Side-chain replacements in a minibinder against a helical backbone metal receptor

The starting design is a helical minibinder of 63 residues with no reliably modelled way of sitting on its target, a helical backbone metal receptor from Enterobacterales. All structures here are computed, and each change in binding is a prediction drawn from the modelled interface, not a measurement.

Target sequence: MKSFLNIAPHRSIWLAFSFLLYGFLYSFLYGFSAPLYAAASRVISLAPSTTELAYAAGLGDQLIAVSAYSDYPEAAKNLEQVADWQGINVERIIALKPDLILAWRGGNPQRPLEQLAALGIPIFYSDVKKVEDVAAELERLADYSPSPD

Starting binder sequence: QREREETLERYVDDFEIFKKWYRENFGDGDDDDDDDEEEERIIKAFLALPRQKRAAIIRLALA

Predicted structure:
């Protein structure tokens, strides 16, 4: 009399157990690392508006250069200027080794931004069409900040 | 979070004052107004100014 004990159905239990174990390890690893994502550490802001938003989003201590006329907050006046009405100093920006550039879409010249992006430098494009967009942009910028506030 | 909320509130309040001032100085009571293109032009003009210039205009508009 042959045994009818099923060996094959227990593989489904093992697959389910593996998924649970993997999901537990995944949650455990991400639970530790999600709030400690590497923030931007060398940020360049190419417009007065993006400078203001950077400080409001908690990136002020990471700013290493700004645009001309970046007059708020007062600390922004002490930073090196790498952009103005005439354009963007691409060579100086590259030399500063930024890991994030904040640009104003429609205000900053497109070709220099394309050159910087082609070098692999992340560019945050600010494109405020309604005042409500400021809230969304502040939230996006805060994702780069080492401080949530 | 609190700093972002306070900044947003200031932007909203200041923009409404600036928008009224802008329409009074560059608009002419046009009745087919209030489309998204006009607001986009006004917000971009607002954001193109340094903070000190915006503050001066807002002070003038409230006088």
């Amino acid at each position: 009399m042959k045994s009818f004990l099923n060996i094959a159905p227990h593989r489904s239990i093992w697959l389910a157990f593996s998924f649970l174990l993997y999901g537990f390890l995944y949650s455990f690893l991400y639970g530790f690392s999600a709030p400690l994502y590497a923030a931007a550490s060398r940020v360049i802001s190419l417009a007065p508006s993006t400078t203001e938003l950077a400080y409001a989003a908690g990136l002020g201590d990471q700013l290493i250069a700004v645009s001309a006329y970046s007059d708020y907050p007062e600390a922004a006046k002490n930073l090196e200027q790498v952009a103005d009405w005439q354009g963007i100093n691409v060579e100086r920006i590259i030399a500063l080794k930024p890991d994030l550039i904040l640009a104003w879409r429609g205000g900053n010249p497109q070709r220099p931004l394309e050159q910087l992006a082609a070098l692999g430098i992340p560019i945050f494009y600010s494109d405020v069409k309604k005042v409500e967009d400021v809230a969304a942009e502040l939230e996006r910028l805060a994702d780069y900040s080492p401080s949530p506030d | 979070q609190r700093e972002r909320e306070e900044t947003l509130e200031r932007y909203v309040d200041d923009f409404e004052i600036f928008k009224k001032w802008y329409r009074e100085n560059f608009g002419d009571g046009d009745d087919d107004d209030d489309d998204d293109e006009e607001e986009e032009r006004i917000i971009k003009a607002f954001l193109a100014l340094p903070r000190q210039k915006r503050a001066a205009i807002i002070r003038l508009a409230l006088a």

Every replacement is in the binder. Each mutant is made from the best design so far, called the parent, and is compared with it.

Binder Glu3 lies in helix 1 and Gln52 in helix 3, neither with dependable contacts. Does changing Glu3 to Thr and Gln52 to Arg make a better or a worse binder?

Prediction: Neither; it stays comparable, and the starting design remains the parent. Thr3 finds no steady partner, while Arg52 hydrogen bonds through its backbone to target Asp71. That bond does not require an arginine side chain, which may be why the replacement adds little.

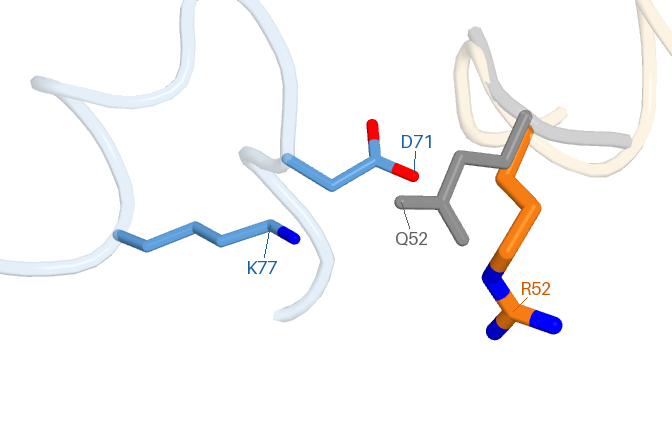
Gln52 to Arg near target Asp71 and Lys77, with the old side chain gray, the new one orange and target residues blue. The close-ups each come from a single predicted structure, whose polar contacts are dashed; the description keeps to bonds found in a majority of the models.

Binder Leu8, in helix 1, has no defined partner in the unsettled parent. How does Leu8 to Tyr rate: better binder, worse binder, or equivalent?

Prediction: A far better binder, and the new parent. Tyr8 rests against Glu132, Val134 and Ala135 on a target helix. Its broad aromatic ring probably covers this patch more fully than leucine can, giving the binder a definite place to sit.

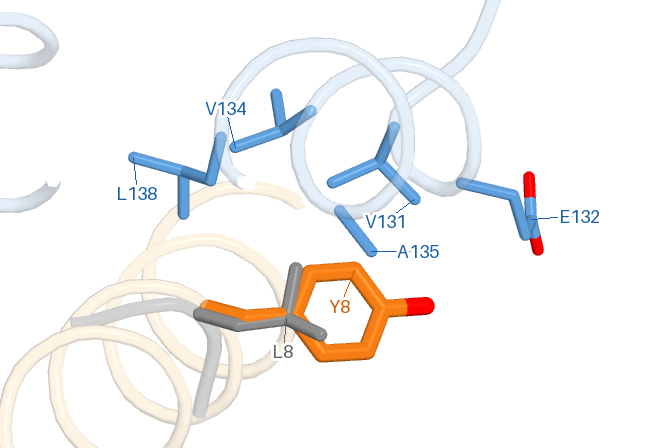
Leu8 to Tyr beside target Val131, Glu132, Val134, Ala135 and Leu138.

In binder helix 2, Glu39 lies near the like charge of target Glu132, and Ala48 leans on target Trp104. Would Glu39 to His with Ala48 to Pro be expected to raise or lower binding?

Prediction: Lower it, most likely by a lot, so the parent stays. The mutant has no dependable placement on the target. Proline may distort the helix where it meets Trp104, outweighing any relief of charge repulsion, though the histidine could also be responsible.

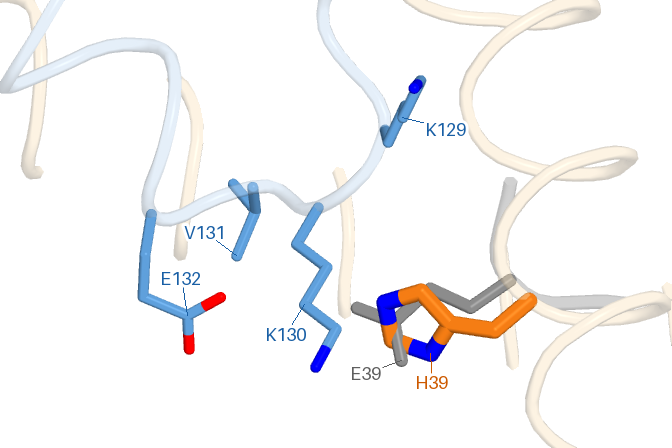
Glu39 to His near target Lys129, Lys130, Val131 and Glu132.

Binder Glu39 is close to target Glu132, and its neighbour Glu40 lies against target Lys129. True or false: Glu39 to Lys with Glu40 to Lys strengthens binding.

Prediction: False; modelled binding gets much weaker, and the parent is kept. No clear docking arrangement survives. The target loop here carries Lys129 and Lys130, so two more lysines plausibly bring more repulsion than they remove.

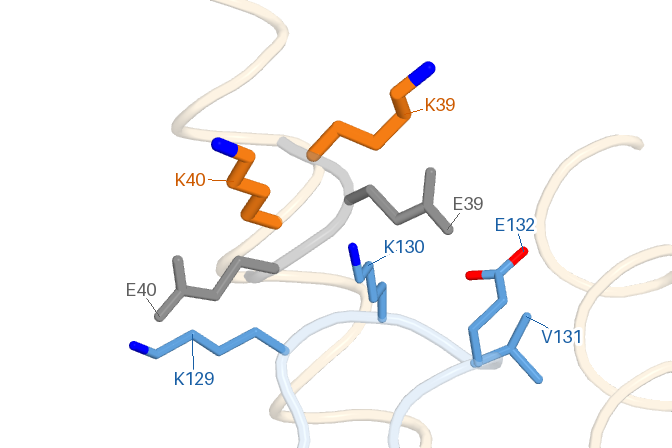
Glu39 to Lys and Glu40 to Lys with target Lys129, Lys130, Val131 and Glu132.

Gln1, at the binder's tip, grazes target Pro148 and Asp149, while binder Glu40 meets target Lys129. Is the mutant with Gln1 to Tyr and Glu40 to Arg an improvement or a regression?

Prediction: A large regression, and neither replacement is carried forward. The binder's position again becomes uncertain. A positive residue at position 40, facing target Lys129, is a suspect shared with the previous mutant, but both times it comes with another replacement.

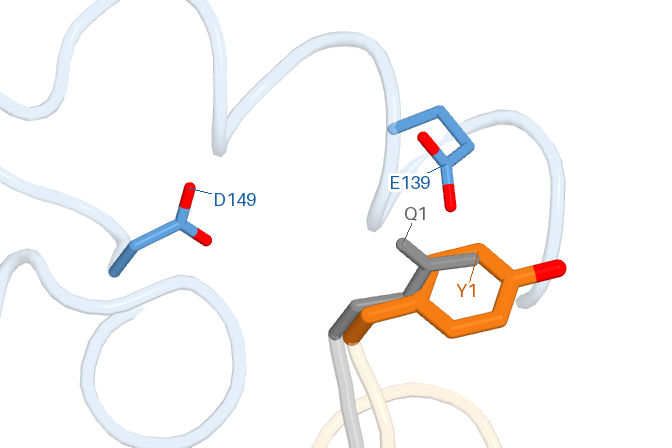
Gln1 to Tyr near target Glu139 and Asp149.

Binder Gln1 brushes target Pro148 and Asp149, and binder Glu3 just reaches target Tyr55 and Ala56. Do Gln1 to Lys and Glu3 to Ile turn the parent into a better or a worse binder?

Prediction: A worse binder, so the parent stands. Lys1 makes only faint contact with Asp149, and Ile3 settles against Ala56. These contacts do not explain the decline.

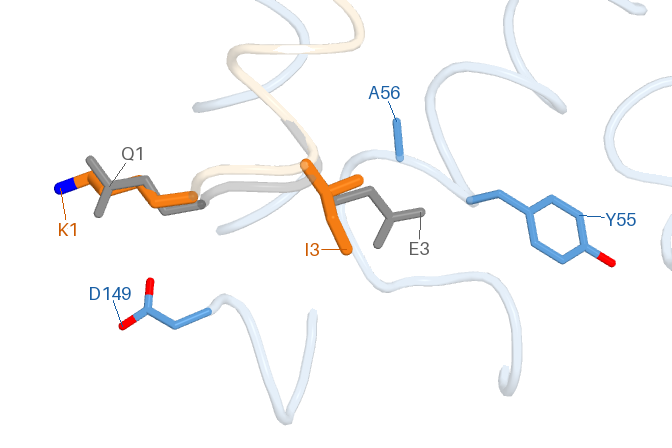
Gln1 to Lys and Glu3 to Ile with target Tyr55, Ala56 and Asp149.

Binder Glu3 skims target Tyr55 and Ala56, and Lys44 in helix 2 lightly touches target Trp104, Asp127 and Val128. Is Glu3 to Pro with Lys44 to Leu better, worse, or equivalent?

Prediction: Equivalent, and the parent is unchanged. Pro3 grazes target Ala56 and Asp149. Leu44 lies against Trp104, and binder Leu47 now does too. The added hydrophobic contact brings no net gain, either because it is worth little or because the proline offsets it.

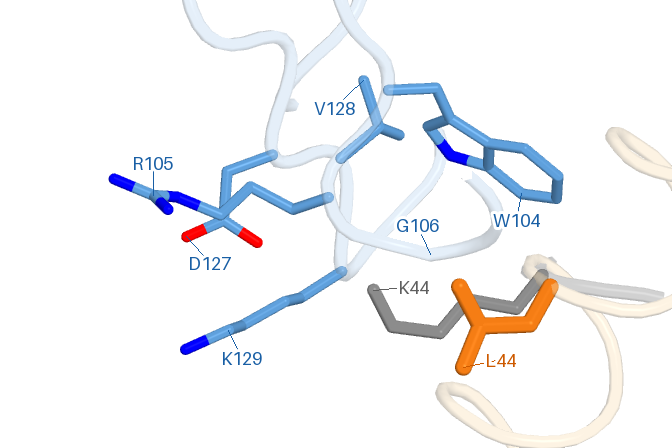
Lys44 to Leu among target Trp104, Arg105, Gly106, Asp127, Val128 and Lys129.

Binder Lys44 sits loosely by target Trp104, Asp127 and Val128. In helix 3, binder Arg51 presses on target Glu52 and Tyr72, forms a salt bridge with that glutamate and hydrogen bonds through its backbone to target Asp71. Should Lys44 to Arg with Arg51 to Gln raise or lower binding?

Prediction: Raise it, most likely, and this mutant becomes the parent. Arg44 lies against Trp104 and hydrogen bonds to the backbone of target Arg105. Gln51 gives up the salt bridge but keeps the other contacts. Arginine's flat guanidinium group suits both an aromatic ring and a backbone carbonyl, which could explain the gain, although neither replacement is tested alone.

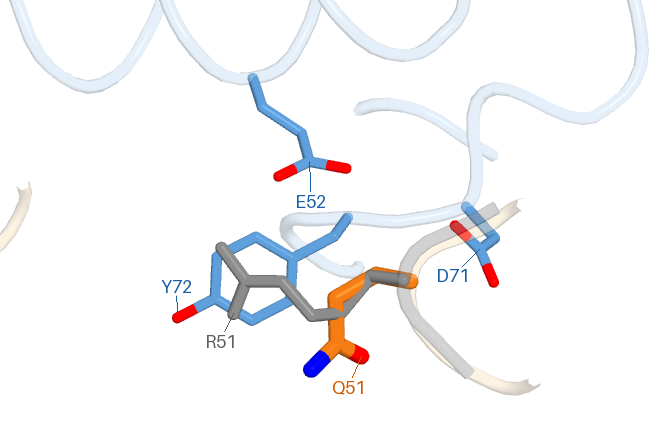
Arg51 to Gln beside target Glu52, Asp71 and Tyr72.

Arg4, in binder helix 1, lies across target Ala57, Leu138, Glu139 and Ala142 and forms salt bridges with Glu139 and Asp149. Binder Glu39 is still near target Glu132. Is Arg4 to Val with Glu39 to His an improvement or a regression?

Prediction: A severe regression, leaving the parent in place. The mutant cannot be placed reliably on the target. Valine is too short and nonpolar to reproduce arginine's salt bridges, a plausible cause. However, both mutants carrying His39 lose their placement, so the blame cannot be assigned.

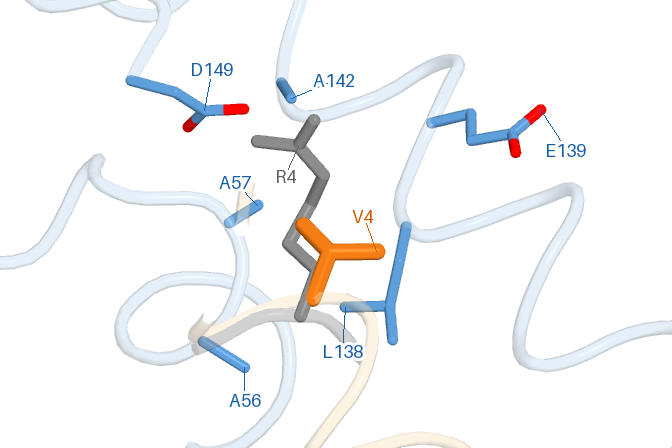
Arg4 to Val with target Ala56, Ala57, Leu138, Glu139, Ala142 and Asp149.

Binder Gln1 now grazes only target Asp149, and binder Gln52 hydrogen bonds through its backbone to target Asp71. True or false: Gln1 to Ser with Gln52 to Ser strengthens binding.

Prediction: True, computed binding improves, and both replacements pass into the new parent. Ser1 only brushes target Pro148 and Asp149. Ser52 keeps the backbone bond and adds a side-chain hydrogen bond to Asp71. Serine holds its hydroxyl close to the backbone, so both can reach the same carboxylate. This seems the likelier source of the gain, though Ser1 may contribute.

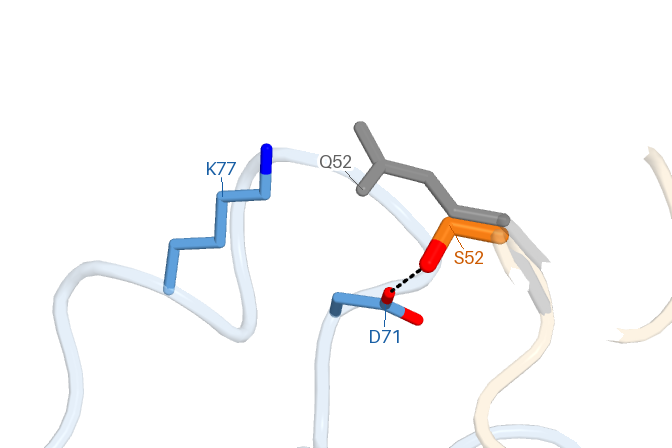
Gln52 to Ser near target Asp71 and Lys77.

Binder Arg2, in helix 1, has no lasting target contact, and binder Ala48 rests on target Trp104. Would Arg2 to Pro with Ala48 to Gly give a better or a worse binder?

Prediction: Neither; it is comparable, and the parent is retained. Pro2 also lacks a partner, Gly48 hardly reaches Trp104, and binder Arg4 loses its salt bridge to target Asp149. That particular bridge and the alanine's methyl group both appear dispensable.

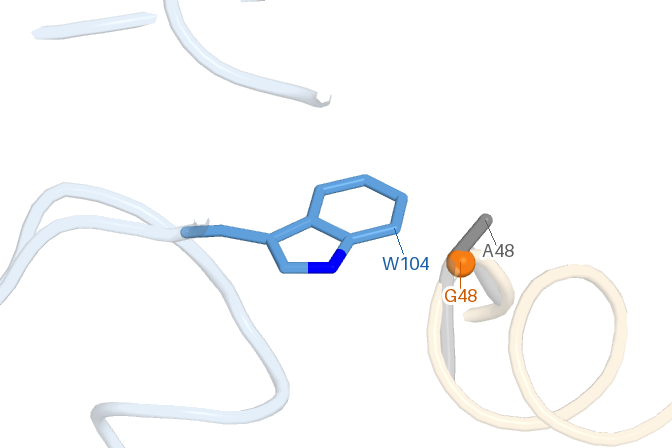
Ala48 to Gly beside target Trp104.

Binder Arg4 covers target Ala57, Leu138, Glu139 and Ala142, pairs with the charges of Glu139 and Asp149, and in this parent hydrogen bonds to the backbone of target Pro148. How does Arg4 to Met rate: better, worse, or equivalent?

Prediction: A worse binder, which is not kept. Met4 still lies against Ala57, Leu138 and Ala142 but makes none of the polar contacts. Methionine can mimic arginine's long hydrocarbon stem, so this single replacement suggests that the charged tip matters at this acidic patch.

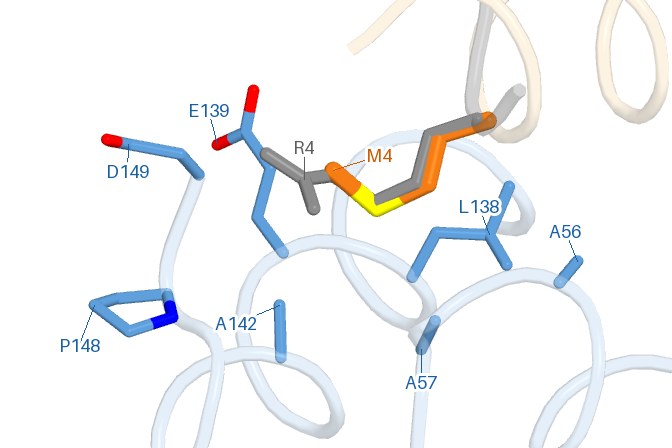
Arg4 to Met with target Ala56, Ala57, Leu138, Glu139, Ala142, Pro148 and Asp149.

Binder Ala45, in helix 2, makes no steady contact, while Arg4 bridges to target Glu139 and Asp149. Relative to the parent, would Arg4 to Met with Ala45 to Ile raise or lower binding?

Prediction: Probably lower it, so the parent stays. Met4 again keeps only the nonpolar contacts, Ile45 finds no partner, and binder Ile43 slips away from target Val128. A larger side chain at position 45 apparently cannot make up for the missing arginine.

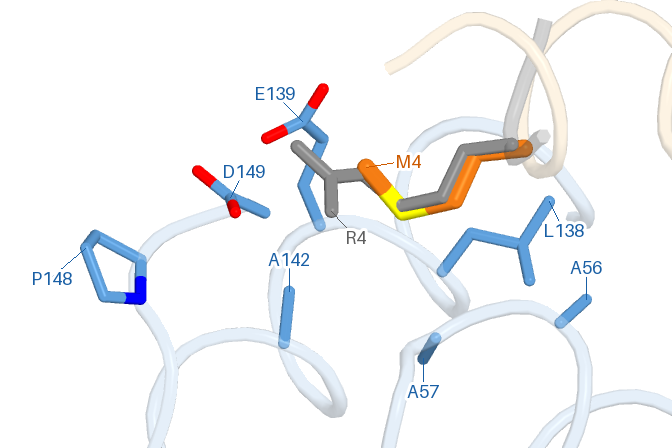
Arg4 to Met near target Ala57, Leu138, Glu139, Ala142 and Asp149.

Binder Arg4 engages the patch around target Glu139, and binder Ala48 touches target Trp104. True or false: Arg4 to Met with Ala48 to Gly strengthens binding.

Prediction: False; expected binding weakens, and the mutant is set aside. Met4 retains target Ala57, Leu138 and Ala142, Gly48 only skims Trp104, and binder Ile43 loses target Val128. The decline resembles that with Met4 alone, pointing to position 4 as the main cause.

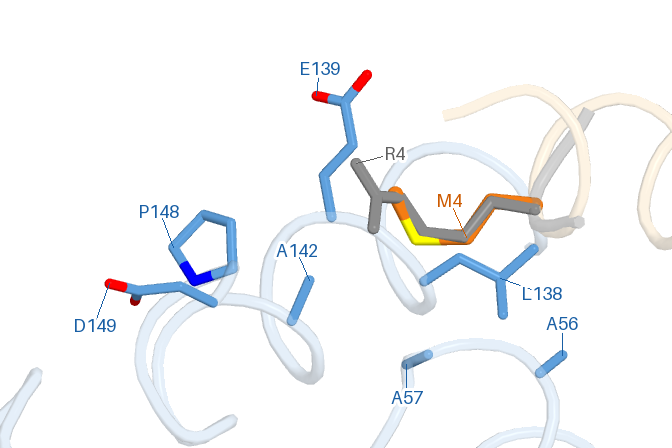
Arg4 to Met beside target Ala57, Leu138, Glu139, Pro148 and Asp149.

Binder Pro50, in the loop before helix 3, lies against target Tyr69, and Arg54 in that helix forms a salt bridge with target Glu52. Is Pro50 to Leu with Arg54 to Trp an improvement or a regression?

Prediction: A major regression, and the parent holds. The mutant finds no convincing seat on the target. Leucine may loosen a turn that proline stiffens, and bulky, neutral tryptophan cannot supply the salt bridge. Either or both could account for the loss.

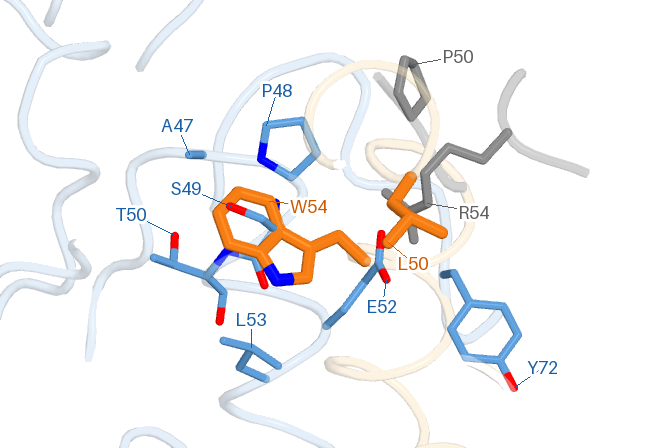
Arg54 to Trp and Pro50 to Leu, overlaid on the parent's pose, near target Pro48, Ser49, Glu52, Leu53 and Tyr72.

The methyl group of binder Ala48 sits against target Trp104. Does Ala48 to Gly, by itself, make a better or a worse binder?

Prediction: Neither; it remains comparable, and the parent keeps its alanine. Gly48 has only a glancing contact with Trp104. With the replacement now isolated, close packing at this position seems to contribute little.

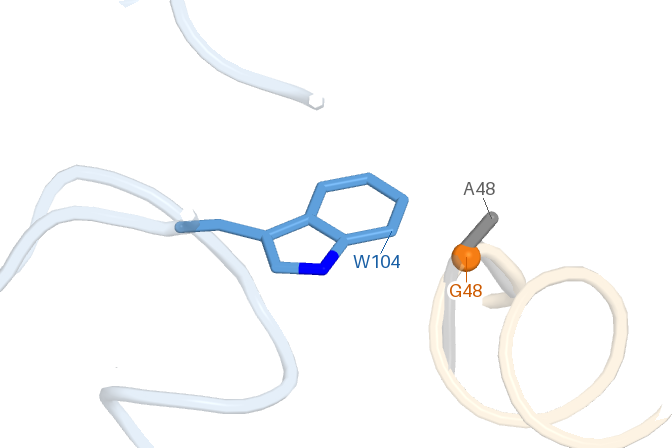
Ala48 to Gly next to target Trp104.

Binder Arg4 has its packing and polar bonds around target Leu138, Glu139, Pro148 and Asp149, and binder Tyr8 covers target Glu132, Val134 and Ala135. Is Arg4 to His with Tyr8 to Ala better, worse, or equivalent?

Prediction: A worse binder, so both replacements are dropped. His4 touches Leu138, Glu139 and Asp149 and hydrogen bonds to Glu139, but forms no salt bridge. Ala8 reaches only Ala135. Binder Thr7 also loses target Ala56, and binder Ile43 loses target Val128 and Lys130. The shorter side chains probably loosen the fit of both helices, though their shares cannot be separated.

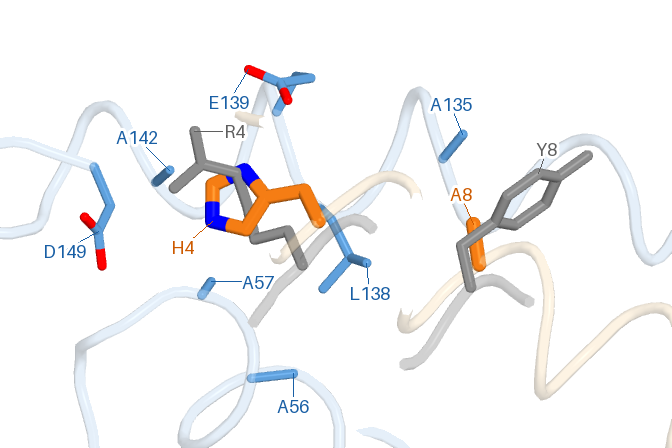
Arg4 to His and Tyr8 to Ala with target Ala135, Leu138, Glu139, Ala142 and Asp149.

Binder Asp36, in an acidic stretch of helix 2, has no regular partner on the target. Would Asp36 to Glu be expected to raise or lower binding?

Prediction: Neither; binding likely stays about the same, and the parent is kept. Glu36 has no regular partner either. Lengthening a side chain outside the interface while keeping its charge presumably changes little for the target.

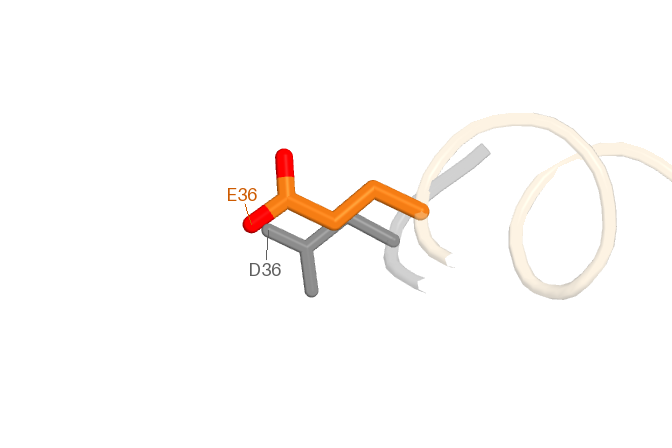
Asp36 to Glu, with no target residue close enough to draw.

The best design overall carries Gln1 to Ser, Leu8 to Tyr, Lys44 to Arg, Arg51 to Gln and Gln52 to Ser. It is predicted to bind far better than the starting design, with a confidently modelled interface.

Final binder sequence: SREREETYERYVDDFEIFKKWYRENFGDGDDDDDDDEEEERIIRAFLALPQSKRAAIIRLALA

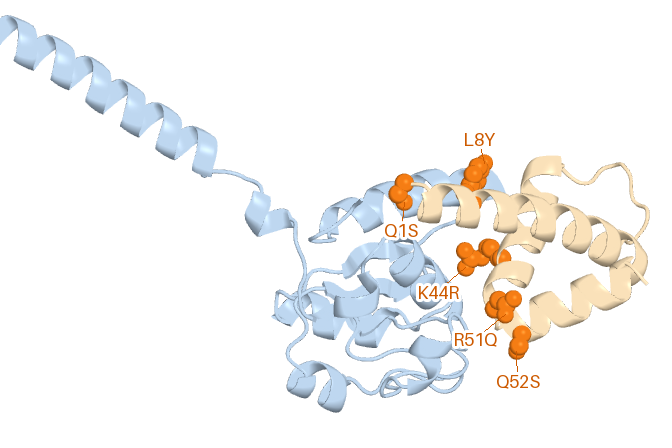
The final complex, with the target pale blue, the binder pale orange and the side chains that differ from the start as orange spheres.

On binder helix 1, the predictions favor tyrosine at position 8, spread over target Glu132, Val134 and Ala135, the only gain traced to a single replacement. At position 4 they favor arginine, with a long stem for target Leu138 and a positive tip for target Glu139 and Asp149. Binder Tyr11 hydrogen bonds to target Glu52, while binder Val12, Phe15 and, from helix 2, Ile43 gather around target Val131, though none of these is varied.

Further along the binder, the favored design has Arg44 against target Trp104, where it also bonds to the backbone of target Arg105 and forms a salt bridge with target Asp127. Binder Pro50 and Gln51 meet target Tyr69 and Tyr72 respectively, the small hydroxyl side chain of Ser52 bonds to target Asp71, and positive Arg54 pairs with target Glu52. Support for these choices comes from paired replacements, so each is less certain individually.

The predictions argue against giving up Arg4, even for a long hydrophobic residue. On the evidence of paired replacements, they also discourage shrinking Tyr8, putting histidine or positive residues in place of binder Glu39 and Glu40 near the target's lysines, placing proline at position 48, and swapping Pro50 and Arg54 for bulky hydrophobic residues.